Mutating a minibinder against a hemipteran DUF4219 domain-containing protein

The starting design is a 63-residue minibinder that lays two helices and their connecting loop against a mostly helical face of a DUF4219 domain-containing protein from Hemiptera.

Target: MEFTKGIKPLQGAKDWPFWKDRIMDVLELFNAVEIVEGTREKPVLSDNPTKTEQDDLIAYNKAASKAKIVISQCVSDDLHQRISGRLSAKEAWDILVAQFDNKAEDQLFRQCLDFFNMEWDESEDAPSVLTRVKTNTVNSLLD

Starting design: SEERKRKARESLEEQLPIVQRQVAIKESLKRTGFAEDPEETAYYIAEGKKHIVKAKAKLKALQ

Co-folded model of the target and the binder:
Amino acid sequence: MEFTKGIKPLQGAKDWPFWKDRIMDVLELFNAVEIVEGTREKPVLSDNPTKTEQDDLIAYNKAASKAKIVISQCVSDDLHQRISGRLSAKEAWDILVAQFDNKAEDQLFRQCLDFFNMEWDESEDAPSVLTRVKTNTVNSLLD
Amino acid sequence: SEERKRKARESLEEQLPIVQRQVAIKESLKRTGFAEDPEETAYYIAEGKKHIVKAKAKLKALQ
Repeated sequence: MEFTKGIKPLQGAKDWPFWKDRIMDVLELFNAVEIVEGTREKPVLSDNPTKTEQDDLIAYNKAASKAKIVISQCVSDDLHQRISGRLSAKEAWDILVAQFDNKAEDQLFRQCLDFFNMEWDESEDAPSVLTRVKTNTVNSLLD
Repeated sequence: SEERKRKARESLEEQLPIVQRQVAIKESLKRTGFAEDPEETAYYIAEGKKHIVKAKAKLKALQ
């Protein structure tokens, strides 16, 4: 694909920042960034769809198909096998993000759950609650 | 106090999008068969969903 010319296939974690930057530029050109990030959903046609509804669905499908091709053609053969087939562009993107770009937020997520599993004590002020969350984060980093 | 309620609300508003995004990613991994540890992934999906329900209820109570 002409827009992906010169993009080295993603092999692993050390390639990820440079690969992601270049892929996002191509996805932006195709109006597909919101599709892979999940902030733009596939239009659902009404029983008697208008021309506008039909045109919106066509535009979505074109952008989503281009996004899937771009992602699929710019990864190593191993990664291509994992994301090929019937996965949507968003599903393929989520797999790559989960593998290469999710460590910090996953740690925050687990800390949010740990905080919530502590009993909420309404007699505690908000700074005490925030201190416990921050303390857990610091301890994890010092390991 | 009103300051305690405001700080609690701000904390929950900060947590909620993190938890929602992580549940969505983990659901995608489980559905597609790419979760390295499917039992652990299912556990965190369930815990994340419980957190979302309780956080939304608490935010409503803090209105």

The binder's first helix runs along the target from C112 to E91, its loop reaches target R82, and its second helix covers target R110, L113 and F116. All structures and binding effects here are computed, and none has been tested in the laboratory. Each candidate is compared with the parent sequence, the best design so far, and every mutation is in the binder.

1. Binder Q22 hydrogen-bonds to target N102 and E105 and rests against D106 and F109. In what direction, if any, would Q22R move binding? Downward, by prediction. The candidate has no reliably modeled pose, so its contacts offer no explanation.

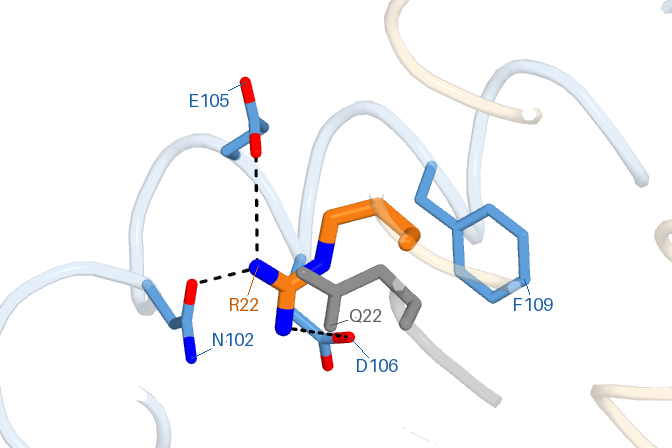
Q22R near target N102, E105, D106 and F109, with the old side chain gray, the new one orange and target residues blue. Only one of the repeated predictions is pictured each time, with dashes for its possible hydrogen bonds; some don't hold up in repeat predictions, and the text doesn't count them.

2. Binder S28 touches and hydrogen-bonds to target D94. Is S28N a neutral change? Yes, predicted binding is about the same, and the parent sequence stays. Asparagine keeps the hydrogen bond, which may be why it substitutes comfortably.

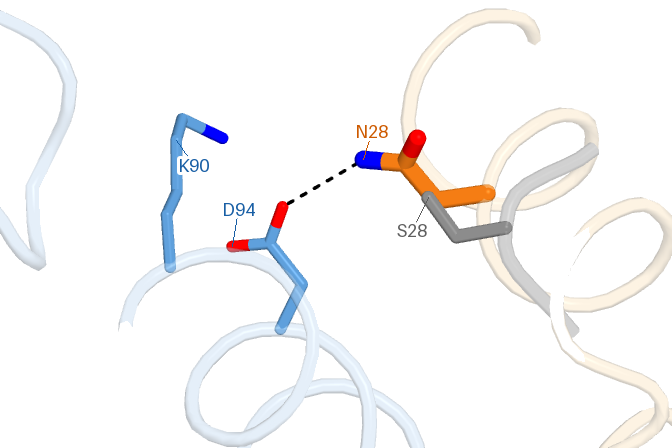
S28N beside target K90 and D94.

3. Binder R21 forms a salt bridge with target E105. Does R21Y make a better binder than the parent sequence? No, a poorer one is predicted. Its placement is uncertain, but uncharged tyrosine cannot form that salt bridge, a plausible cost.

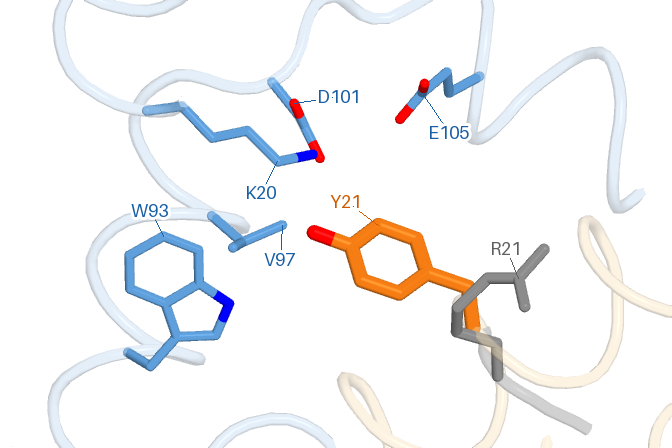
R21Y with target K20, W93, V97, D101 and E105.

4. Binder K7 has no lasting contact, Q22 bonds to target N102 and E105, I25 grazes target D94, A98 and N102, and F34 lies against target R82 and I95. Do K7R, Q22N, I25A and F34L together do anything to binding? Yes, they are predicted to weaken it greatly. No dependable pose emerges. Shrinking three side chains that face the target may leave gaps, but no single mutation can be blamed.

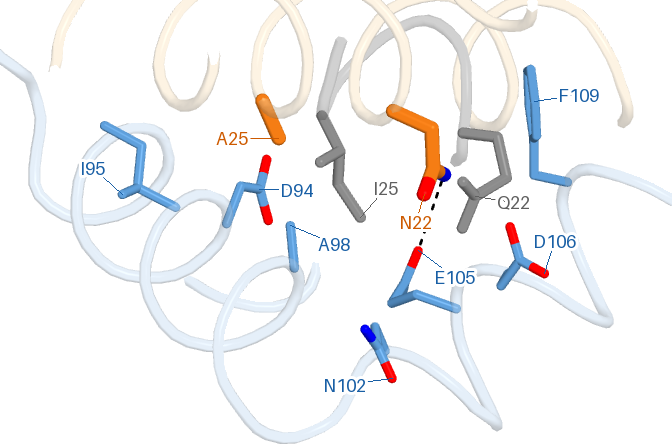
Q22N and I25A near target D94, A98, N102, E105 and F109.

5. Binder R6 makes no regular contact, S28 bonds to target D94, H51 touches target L113 and F116, and binder K54 also meets that F116. What do R6K, S28T, H51F and K54S do to binding? They greatly enhance it in the model, and this candidate becomes the parent sequence. T28 keeps the hydrogen bond and adds contact with target E91, F51 and S54 keep their predecessors' partners, and K6 stays unengaged. Phenylalanine plausibly suits the nonpolar patch better than histidine, and threonine's methyl group may improve packing, though the credit cannot be divided.

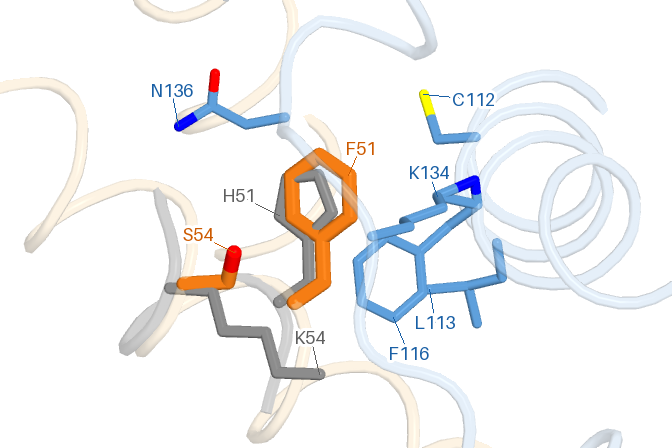
H51F and K54S near target C112, L113 and F116, with the old binder laid onto the new pose.

6. Binder A8 and K58 lack steady partners, Q22 bonds to target N102 and E105, and S54 touches target F116. Which way, if any, would A8L, Q22H, S54I and K58T move binding? Sharply downward, the model predicts. L8 reaches target P127 and L130, I54 still touches F116, and T58 has no partner. H22 bonds to the target's E105 backbone but loses N102 and D106. The binder shifts, its I18 leaving target E105 and F109 and its T32 leaving target E91. Disruption along the first helix may outweigh the new packing, although the mutations are not tested separately.

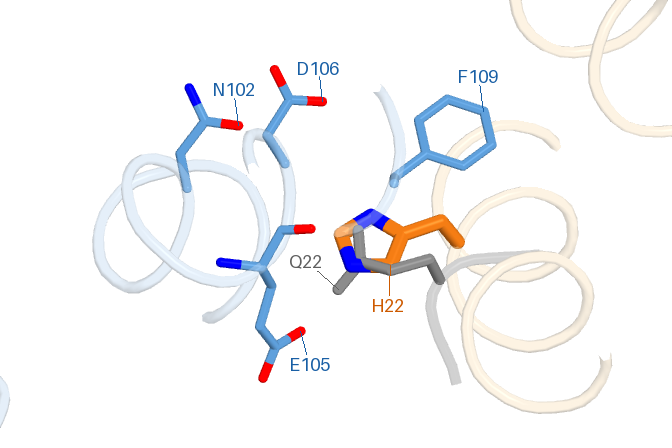
Q22H among target N102, E105, D106 and F109.

7. Binder A55, on the second helix, has no consistent target contact. Is A55I neutral for binding? No, it is predicted to be very detrimental. Isoleucine gains no partner, yet the pose changes, separating binder I18 from target F109 and bringing binder K26 near the similarly positive target R110. The added bulk may act indirectly, by altering how the helices sit.

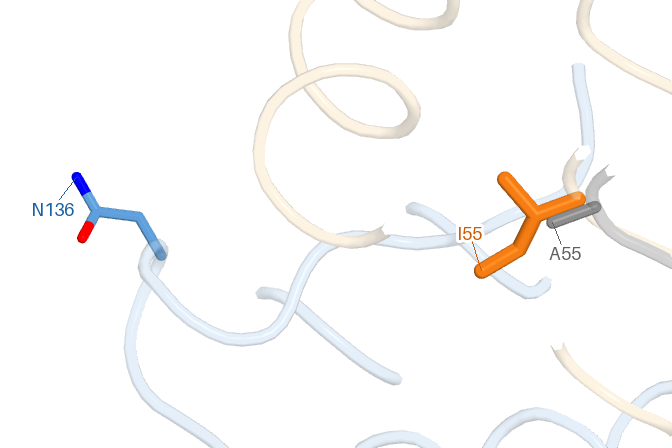
A55I with target N136.

8. In the current parent sequence, Q22 still bonds to target N102 and E105. Is the Q22R version a better binder here? No, it is expected to be poorer. Arginine keeps the N102 bond and forms salt bridges with target E105 and D106, while binder V19 gains target C112. However, binder I18 loses target E105 and F109, suggesting that matching charges do not repay disturbed packing nearby.

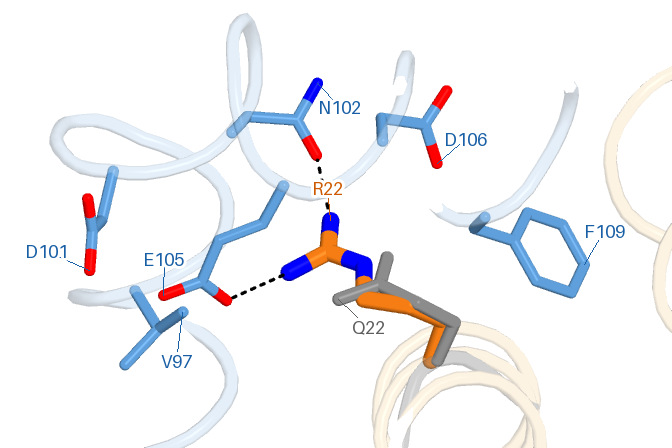
Q22R with target V97, D101, N102, E105, D106 and F109.

9. Binder Y43, on the second helix, only brushes target N117. Does Y43H do anything to binding at all? Not really, by prediction, so the parent sequence is retained. Histidine finds no steady contact, consistent with a peripheral position.

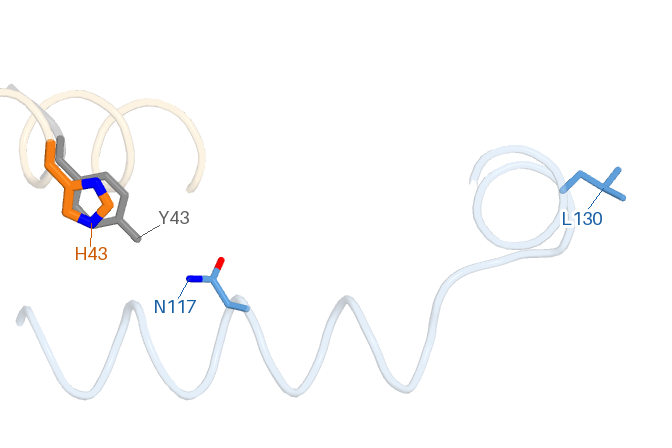
Y43H with target N117 and L130.

10. Binder A24, on the first helix, is just within reach of target D94. What does A24S do to binding? It enhances predicted binding and is carried forward. The pose adjusts, and serine hydrogen-bonds to target K90. Its hydroxyl probably helps by supplying a polar partner with little extra bulk.

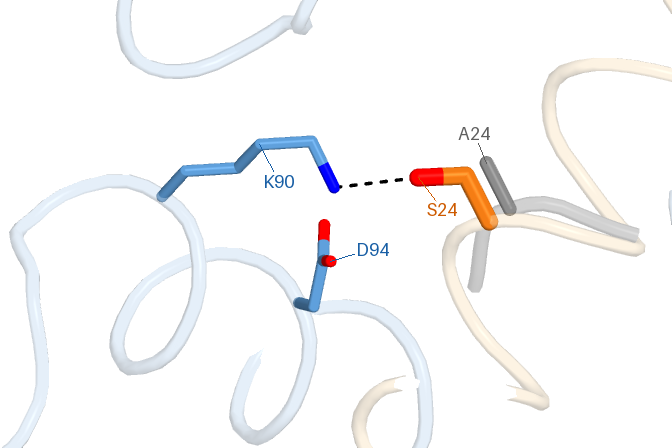
A24S beside target K90 and D94.

11. Binder V19 nestles against target F109 and C112. In what direction, if any, would V19F move binding? Far downward in the model. The ring keeps both partners and adds target L113, and binder V23, Y43 and E47 gain contacts too. But binder Q15 loses target C112, and binder I18 loses target L108 and F109. The larger residue seems to displace its neighbors from more valuable packing.

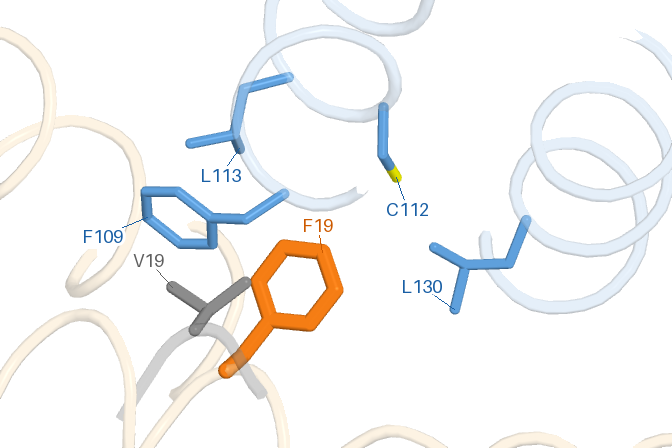
V19F with target F109, C112, L113 and L130.

12. Binder R21 still pairs with target E105. Is R21F a neutral change? No, it is computed to be strongly detrimental. Phenylalanine merely skims target V97 and N102, the salt bridge disappears, and binder Q22 loses its hydrogen bond to E105. Together with the tyrosine result, this suggests that an aromatic ring cannot replace arginine's charge and reach.

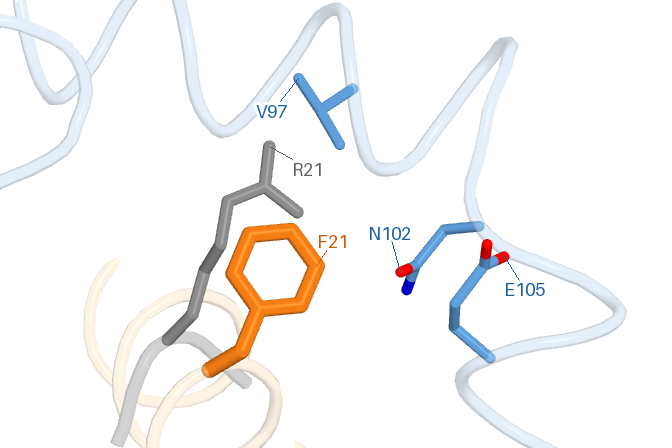
R21F near target V97, N102 and E105.

13. Binder V19 has target F109 and C112 as its partners. Does V19R bind better than the parent sequence? No, it is predicted to bind far more poorly. Arginine touches the same pair, but the binder moves, its R21 now meeting target E37, pairing with D94 and approaching the like-charged K90. Binder Q15 and I18 lose the same contacts as with V19F, so size is the likely shared problem.

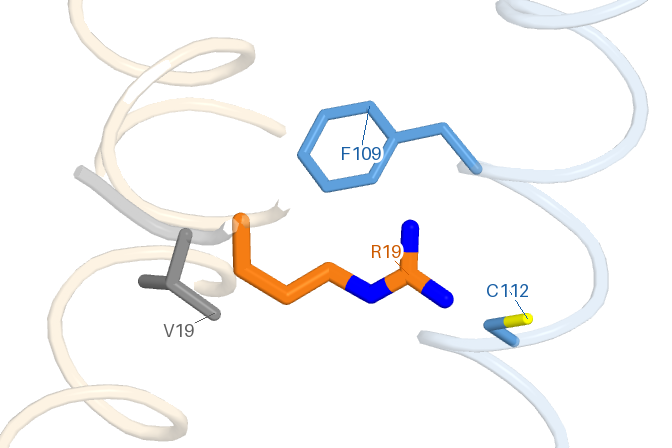
V19R beside target F109 and C112.

14. Binder I25 now rests against target D94. Does I25V affect binding at all? Yes, it greatly weakens modeled binding. Valine is one carbon smaller and still touches D94, so the contacts leave this loss unexplained.

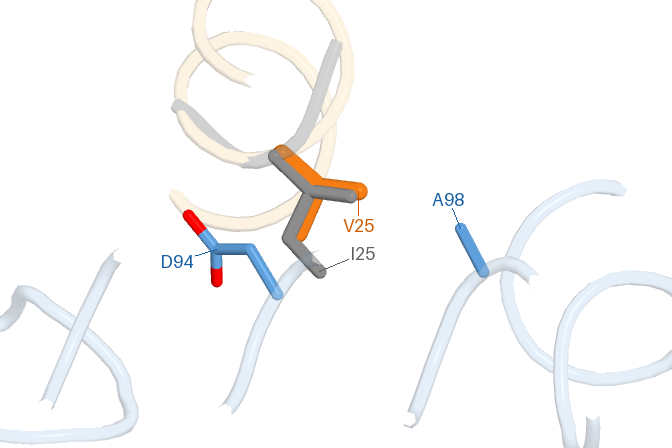
I25V near target D94 and A98, with the old binder laid onto the new pose.

15. In the binder's loop, F34 leans on target R82 and I95. What does F34R do to binding? It is predicted to enhance it, and the candidate becomes the parent sequence. Arginine retains the I95 contact and hydrogen-bonds to the target backbone at R82 and S84, while binder K58 gains a salt bridge with target E119. Arginine's long stem probably preserves packing as its tip engages backbone carbonyls.

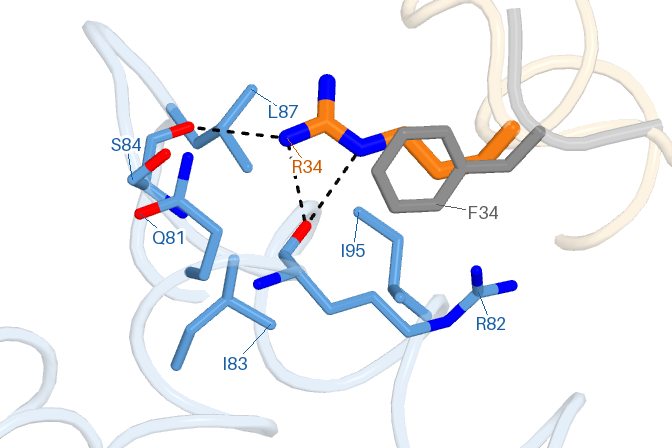
F34R with target Q81, R82, I83, S84, L87 and I95.

16. Binder I18 fits against target E105, L108 and F109. Which way, if any, would I18Y move binding? Downward, according to the prediction. Tyrosine still touches F109 and bonds to the target backbone at E105 and F109, but gives up L108. In the altered pose, binder Q15 trades target C112 for L130, binder Y44 bonds to target D114, and binder R21 loses its salt bridge. The new hydrogen bonds apparently fail to cover these losses.

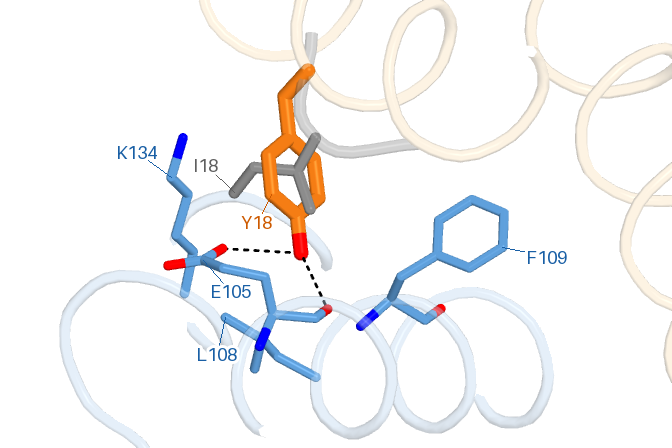
I18Y with target E105, L108, F109 and K134.

The best design is candidate 15, which carries R6K, A24S, S28T, F34R, H51F and K54S and is predicted to bind far better than the start.

Final design: SEERKKKARESLEEQLPIVQRQVSIKETLKRTGRAEDPEETAYYIAEGKKFIVSAKAKLKALQ

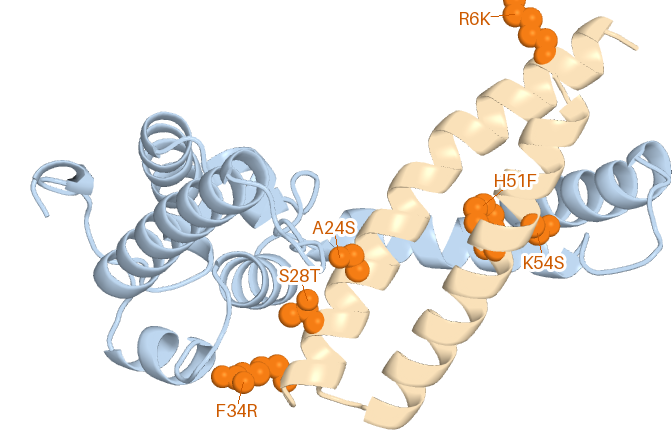
The final complex, with the target pale blue, the binder pale orange and side chains that differ from the start as orange spheres.

The predictions favor aliphatic side chains at binder I18 and V19 against target L108 and F109, and isoleucine over valine at binder position 25. Beside them, they favor positively charged R21 and hydrogen-bonding Q22 facing target E105. Small hydroxyl residues at binder positions 24 and 28 suit target K90 and D94, and arginine at 34 suits the target backbone around R82 and S84. On the second helix, F51 covers target L113 and F116, though it, T28, S54 and K6 are supported only as a group. The predictions disfavor aromatics at binder positions 18 and 21, extra bulk at 19 and 55, and replacing Q22. Several poorer candidates gain contacts while pulling binder I18 off target F109, so that packing appears worth protecting before anything is added.